# Side-chain changes in a minibinder against a plasmid maintenance system killer protein

The starting design was a 90-residue helical minibinder that rested its third and fourth helices against a largely helical face of the target, a bacterial plasmid maintenance system killer protein.

Target sequence: MIRRFANSGTENIFNGKNSRAARQTCPRGLWRVAARKLDQLDSVDVLDDIKVPPGNRLEALSGARKGQFSIRINEKYRICFKWESEGPADVEILDYPR

Starting design: MSLYEYIRRLSREEKRAILDLLKEAIEVVEALGDEDNDPEFIAFMKIKIARAERAFKNNEEEFDKKLARYHRLFRRLYRSYLEVRRRRLQ

In silico complex, binder last:
Amino acid sequence: MIRRFANSGTENIFNGKNSRAARQTCPRGLWRVAARKLDQLDSVDVLDDIKVPPGNRLEALSGARKGQFSIRINEKYRICFKWESEGPADVEILDYPR
Amino acid sequence: MSLYEYIRRLSREEKRAILDLLKEAIEVVEALGDEDNDPEFIAFMKIKIARAERAFKNNEEEFDKKLARYHRLFRRLYRSYLEVRRRRLQ
């Protein structure tokens, strides 16, 4: 289960709440796919579960986000998170260049 | 009452019925769905259903934990299944 979100915009998209924070996080056209991928992330037993499907393109991040991971929403947006013993944490949708 | 506590109170027959429904729903949504029939999502769902089934056969407490953990995925599947059923009643 997702332990916590990094911001209210991501949490609101996860919960289907139309809010200014959600709209500022990513375009409404992506909310369906984003929510689906957040549900996948919420359900993992182990980190490697999210490698299926391969379109998630699970990636370990570097630099300022060293120790974090991302999965792909589309060419522009990703879901970033930390992996903790109880599950994914600090979950946020970002406009993140490849 | 937590979702896990609610699930623990279900009979084994009720848990079997939930599992059987999930197995039917994934086949119907894969074949006839239009919203959540993405092959990658279907593959992920099948893995989670198989894990829940294995737990049901081997360790009912583990089944209860997995059903609680997977509930949002299974709810998404069930909504898609109901949408397909609704269209077939038209």
């Amino acid at each position: 289960m997702i332990r916590r979100f990094a911001n209210s915009g991501t949490e609101n998209i996860f919960n289907g709440k139309n809010s200014r924070a959600a709209r500022q996080t990513c375009p409404r056209g992506l909310w369906r796919v984003a929510a689906r991928k957040l549900d996948q992330l919420d359900s993992v037993d182990v980190l490697d579960d999210i490698k299926v499907p391969p379109g998630n393109r699970l990636e370990a991040l570097s630099g300022a986000r060293k120790g974090q991971f991302s999965i792909r929403i589309n060419e522009k947006y990703r879901i970033c998170f930390k992996w903790e013993s109880e599950g994914p944490a600090d979950v946020e949708i970002l406009d993140y260049p490849r | 009452m937590s979702l896990y506590e609610y699930i623990r109170r279900l009979s084994r027959e009720e848990k079997r019925a939930i599992l059987d429904l999930l197995k039917e729903a994934i086949e119907v949504v894969e074949a006839l769905g239009d919203e959540d029939n993405d092959p990658e999502f279907i593959a992920f769902m099948k893995i989670k259903i198989a894990r829940a089934e294995r737990a049901f056969k081997n360790n009912e407490e583990e089944f209860d934990k997995k059903l609680a953990r997977y509930h949002r995925l299974f709810r998404r599947l069930y909504r898609s299944y109901l949408e397909v059923r609704r269209r077939r009643l038209q």

All structures and outcomes described here were computed, not measured.

On the binder's third helix, Phe41, Phe44 and Ile47 lay along target Arg36, Gln40, Val52 and Pro53. Binder Lys48, Arg51, Lys66 and Arg69 formed salt bridges with target Asp45, while Arg72 and Arg76 of the fourth helix paired with target Asp39. Each round modified the best design so far, termed the reference.

## 1. Arginine 69 to tryptophan

After arginine 69 was changed to tryptophan, the binder was predicted to hold the target more loosely than the reference did. The indole kept contact with target Ser43 and reached Met1 and the Val44 backbone, but this apparently did not repay the lost salt bridge to Asp45.

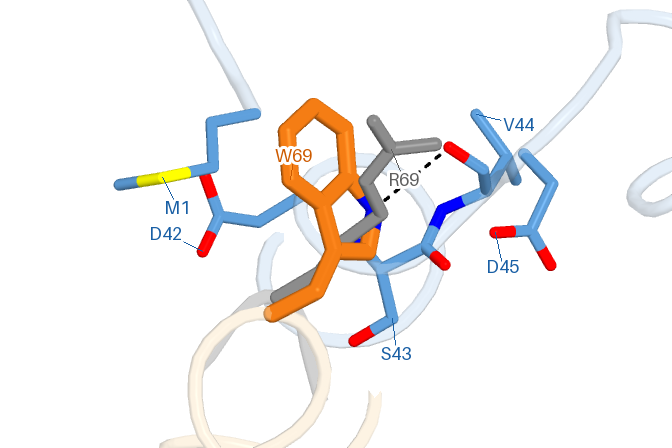
Arginine 69 (gray) to tryptophan (orange), with target Met1, Ser43, Val44 and Asp45 in blue. Only one of the repeated predictions is pictured each time, with dashes for its possible hydrogen bonds; the text follows the consensus of the predictions, so the two can differ.

## 2. Arginine 72 to lysine

Set against the reference, the arginine 72 to lysine variant had far weaker predicted binding. Arginine had paired with target Asp39, lain against Phe14 and hydrogen-bonded to its backbone. The variant could not be placed reliably, suggesting that positive charge alone could not replace the branched guanidinium group.

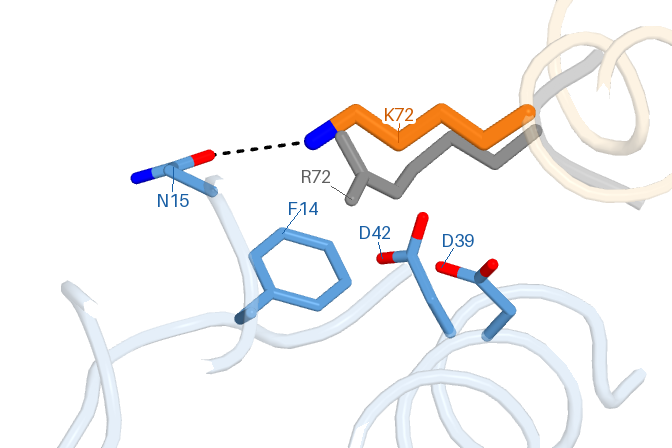
Arginine 72 to lysine, with target Phe14 and Asp39.

## 3. Phenylalanine 41 to histidine

Changing phenylalanine 41 to histidine was predicted to make a far tighter binder. Histidine preserved the ring contact with target Arg36 and added packing and a hydrogen bond to Gln40, whose amide probably favored a polar partner. This design became the reference.

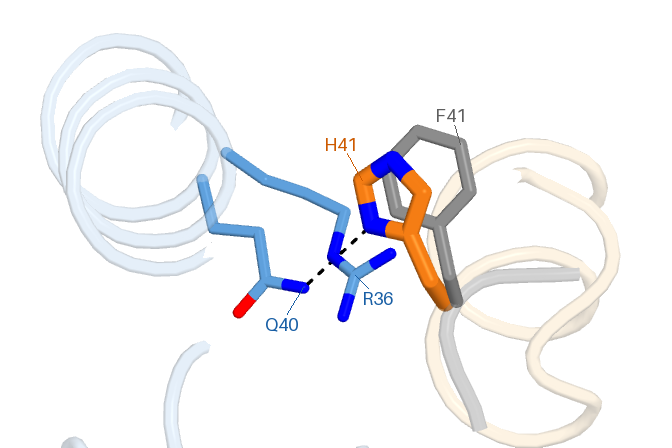
Phenylalanine 41 to histidine, with target Arg36 and Gln40.

## 4. Alanine 31 to glutamate, isoleucine 47 to tyrosine, lysine 48 to methionine

With these three changes, the modelled hold was looser than that of the reference. Binder Glu31 made no lasting contact, and Tyr47 gained a hydrogen bond to target Asp49. Met48 touched target Ser43 but gave up lysine's salt bridges to Asp45 and Asp49, a plausible cause that was not tested alone.

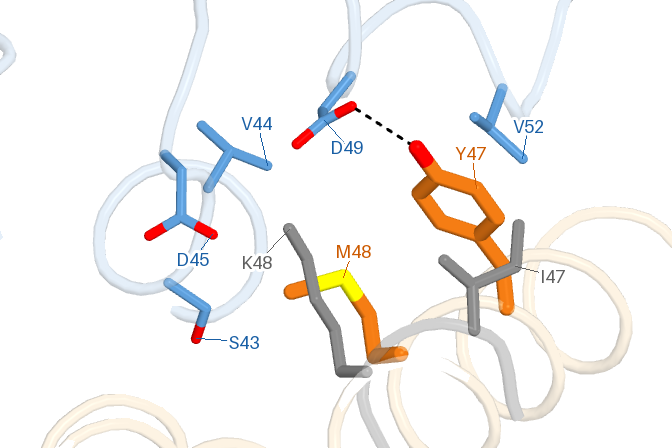
Lysine 48 to methionine and isoleucine 47 to tyrosine, with target Ser43, Asp45, Asp49 and Val52.

## 5. Alanine 43 to glutamate, isoleucine 47 to tyrosine

Compared with the reference, this double variant was predicted to bind more tightly, and it was carried forward. Binder Glu43 reached target Val52, which alanine had not. Tyr47 retained isoleucine's contact with Val52 while packing against and hydrogen-bonding to target Asp49. Either larger side chain could have supplied the gain.

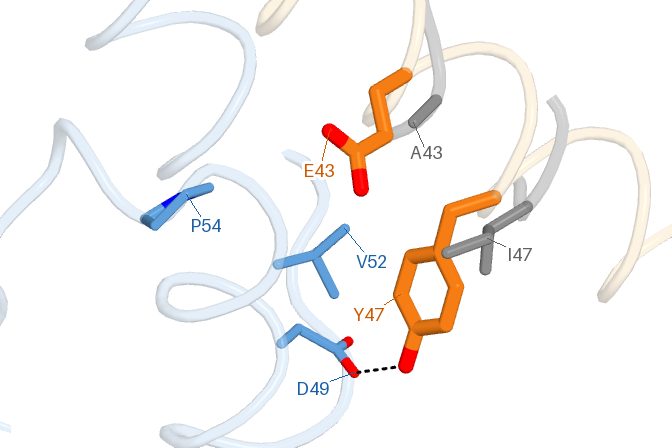
Isoleucine 47 to tyrosine and alanine 43 to glutamate, with target Asp49, Val52 and Pro54.

## 6. Lysine 48 to methionine, arginine 76 to tryptophan

Together, these changes were expected to yield a looser binder. Met48 lay against target Ser43 and Val44, and Trp76 against target Arg36, at the cost of their predecessors' salt bridges to Asp45, Asp49 and Asp39. As in round 4, removing Lys48 from an acidic patch may have been responsible.

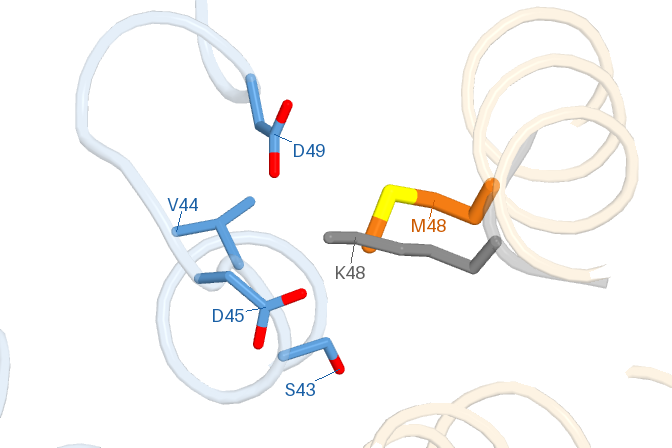
Lysine 48 to methionine, with target Ser43, Val44, Asp45 and Asp49.

## 7. Lysine 66 to glutamine

After lysine 66 was changed to glutamine, the predicted grip was far looser than the reference's. The salt bridge to target Asp45 disappeared, and the neutral amide found no stable partner. The other basic binder residues nearby apparently could not compensate.

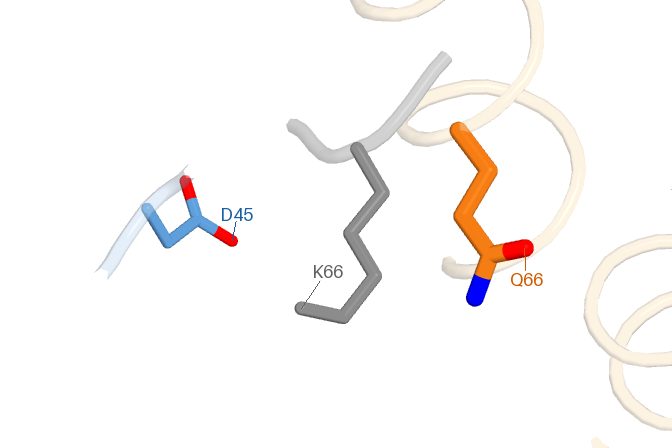
Lysine 66 to glutamine, with target Asp45.

## 8. Alanine 31 to glutamate, methionine 45 to valine, arginine 76 to tryptophan

This triple variant showed tighter computed binding than the reference and replaced it. Binder positions 31 and 45 had no persistent target contact before or after. Position 76 exchanged a salt bridge with target Asp39 for packing against Arg36, a reasonable partner for an aromatic ring. Binder loop residues Glu35 and Asp36 also gained contacts with target Arg32 and Arg36, respectively. No single change could be credited.

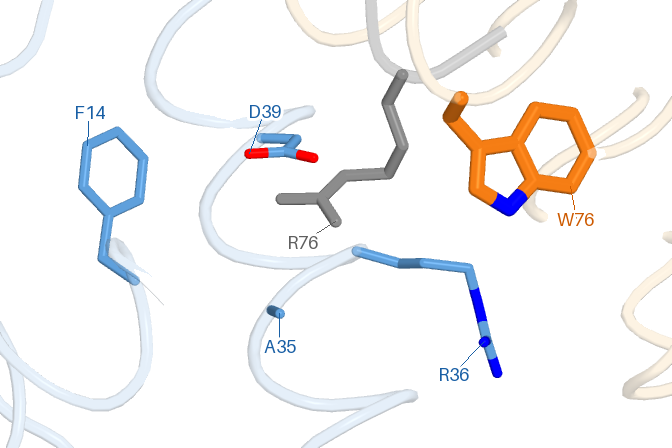
Arginine 76 to tryptophan, with target Arg36 and Asp39.

## 9. Glutamate 35 to alanine, arginine 72 to asparagine

These changes were predicted to make the binder looser than the reference. Alanine could not keep the salt bridge to target Arg32, and the short asparagine hydrogen-bonded to target Asp42 in place of arginine's contacts with Phe14, Asn15 and Asp39. Both losses may have contributed.

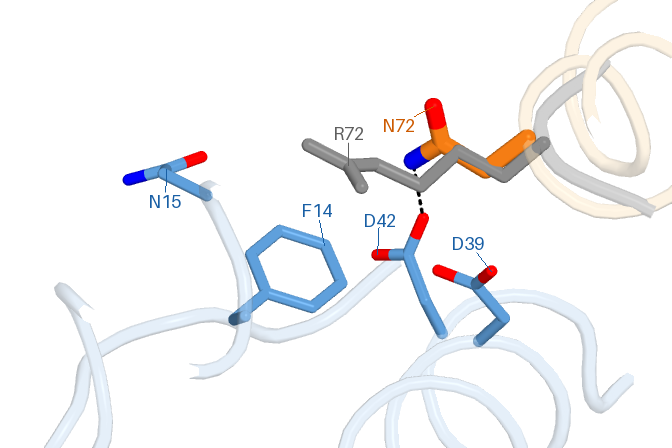
Arginine 72 to asparagine, with target Phe14, Asn15, Asp39 and Asp42.

## 10. Arginine 72 to tyrosine

With arginine 72 changed to tyrosine, the binder was expected to hold on more loosely. The ring rested against target Phe14, Asp39 and Asp42 but reproduced neither the salt bridge nor the hydrogen bonds. Filling the site thus seemed insufficient.

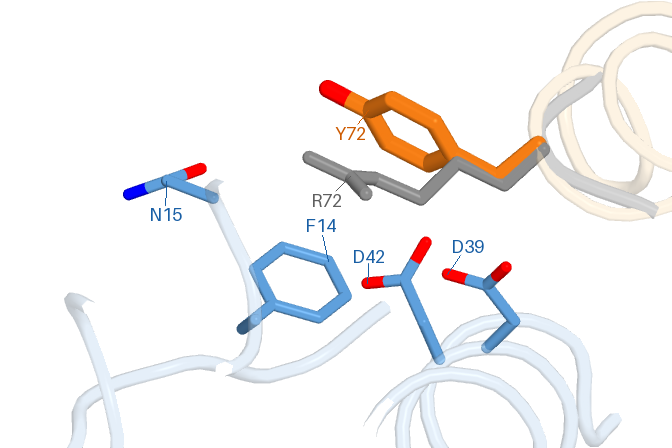
Arginine 72 to tyrosine, with target Phe14, Asp39 and Asp42.

## 11. Lysine 48 to histidine, lysine 66 to tyrosine

Relative to the reference, this variant was predicted to bind far more weakly. No dependable bound arrangement emerged, so its contacts could not be read. Both lysines had paired with target Asp45, which largely uncharged rings were presumably ill suited to do.

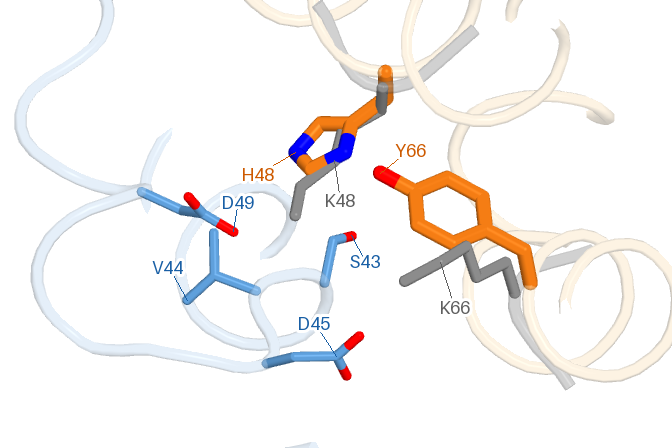
Lysine 48 to histidine and lysine 66 to tyrosine, with target Asp45 and Asp49.

## 12. Glutamate 43 to leucine

Changing glutamate 43 to leucine left predicted binding neither tighter nor looser, and the reference was kept. Leucine still touched target Val52, though no longer Pro53, while binder Glu40 regained contacts with target Pro54 and Gly55. Charge at binder position 43 appeared dispensable beside this nonpolar patch.

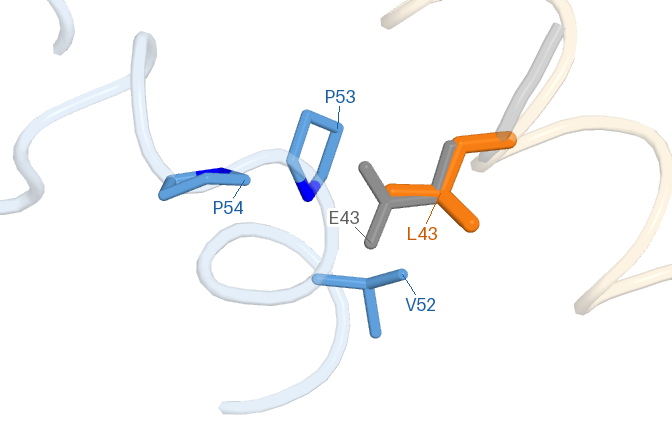
Glutamate 43 to leucine, with target Val52, Pro53 and Pro54.

## 13. Aspartate 36 to tryptophan, tyrosine 70 to leucine

After both changes, the modelled binder held the target far more loosely. Aspartate had formed salt bridges with target Arg32 and Arg36, while tyrosine had covered target Ser43 and hydrogen-bonded to Asp45. Neither hydrophobic replacement kept a regular contact, so either site could have accounted for the decline.

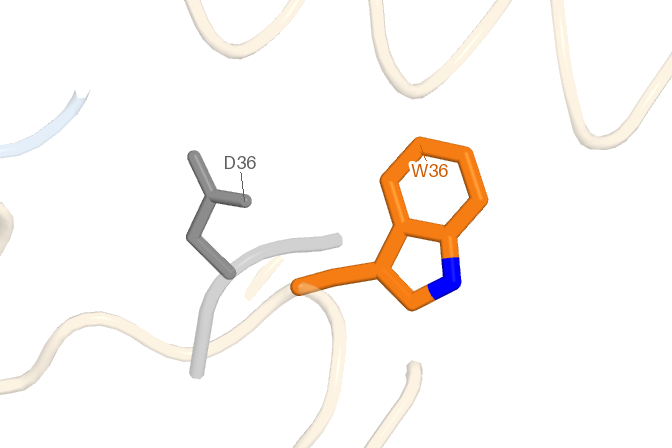
Aspartate 36 to tryptophan, with the earlier binder superimposed on the new pose.

## 14. Aspartate 36 to tyrosine, arginine 72 to glutamate

Against the reference, this pair gave far weaker computed binding. Tyrosine only grazed target Arg32 and Arg36, and glutamate scarcely met target Asp39. Both positions lost their complementary charge, and the glutamate was probably also repelled by Asp39.

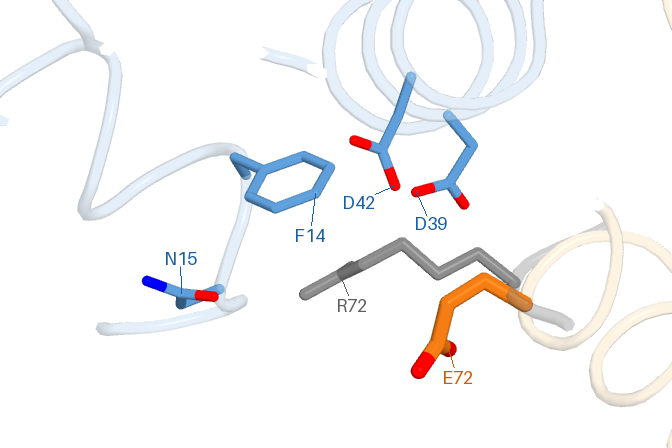
Arginine 72 to glutamate, with target Phe14, Asn15 and Asp39.

## 15. Histidine 41 to phenylalanine, phenylalanine 44 to tyrosine

These changes were predicted to produce a looser binder. Tyr44 added hydrogen bonds to target Ser43 and the Gln40 backbone, but Phe41 lacked histidine's bond to Gln40, and the binder loop lost salt bridges. The result agreed with round 3, although the tyrosine's own effect remained unresolved.

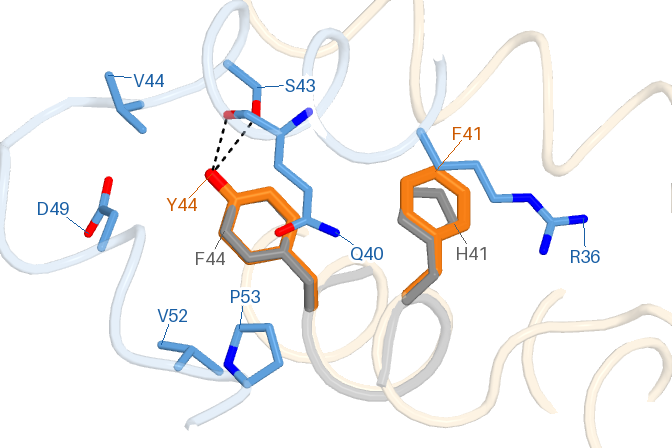
Phenylalanine 44 to tyrosine and histidine 41 to phenylalanine, with target Arg36, Gln40 and Ser43.

## 16. Tyrosine 47 to phenylalanine

After tyrosine 47 was changed to phenylalanine, the predicted hold was about as tight as before, and tyrosine was retained. The ring still lay against target Asp49 and Val52. The lost hydrogen bond to Asp49 either mattered little or was offset by binder Arg51 regaining a salt bridge there.

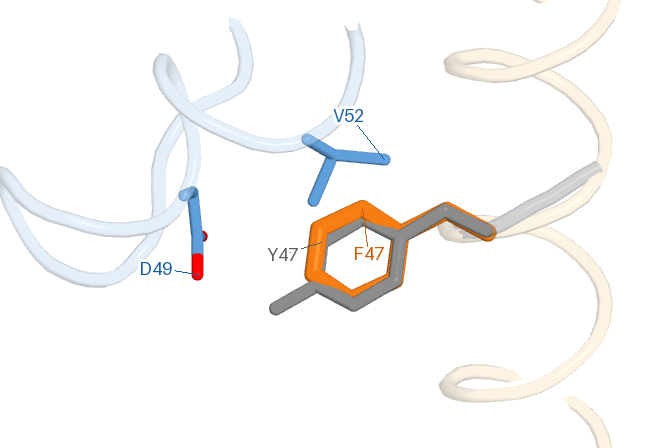
Tyrosine 47 to phenylalanine, with target Asp49 and Val52.

## 17. Arginine 72 to glutamine

Compared with the reference, the arginine 72 to glutamine variant was expected to bind far more weakly. Glutamine touched target Asp39 without a salt bridge and lost Phe14 and Asn15. Together with the lysine result, this suggested that the site needed arginine's shape as well as its charge.

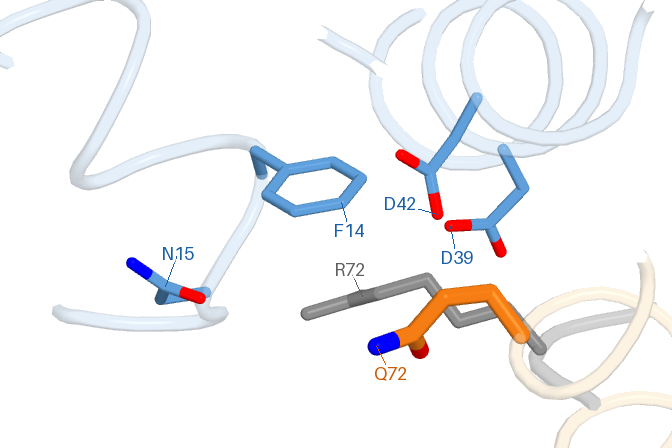
Arginine 72 to glutamine, with target Phe14, Asn15 and Asp39.

## The final design and what the predictions favored

The best design came from round 8, with a confidently modelled interface and far tighter predicted binding than the start. It had acquired Glu31, His41, Glu43, Val45, Tyr47 and Trp76.

Final design: MSLYEYIRRLSREEKRAILDLLKEAIEVVEELGDEDNDPEHIEFVKYKIARAERAFKNNEEEFDKKLARYHRLFRWLYRSYLEVRRRRLQ

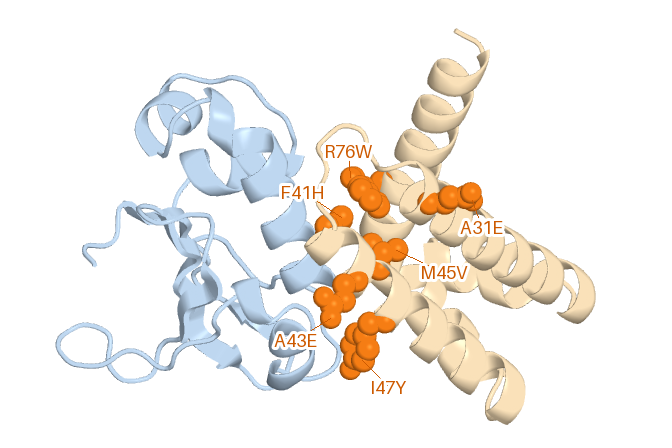
The final complex, with the target pale blue, the binder pale orange and the changed side chains as orange spheres.

The predictions favored a binder that matched the target's charged patches. Target Asp45 and its neighbors were best served by binder Lys48, Lys66 and Arg69, with Tyr70 as a hydrogen-bond donor. The target's Phe14, Asn15 and Asp39 called for arginine at binder position 72, and its Arg32 and Arg36 for an acidic loop carrying Glu35, Asp36 and Asp38.

Elsewhere, the favored binder offered a hydrogen-bonding histidine at position 41 to target Gln40, the only gain traced to a single change. It also placed aromatic rings at 44 and 47 along the target stretch from Asp49 to Pro53. Position 43 accepted glutamate or leucine, and 47 tyrosine or phenylalanine, whereas Trp76 was favored in only one of its combinations. Above all, the predictions argued against neutralizing the binder's charges around target Asp45 and against replacing Arg72, even with lysine.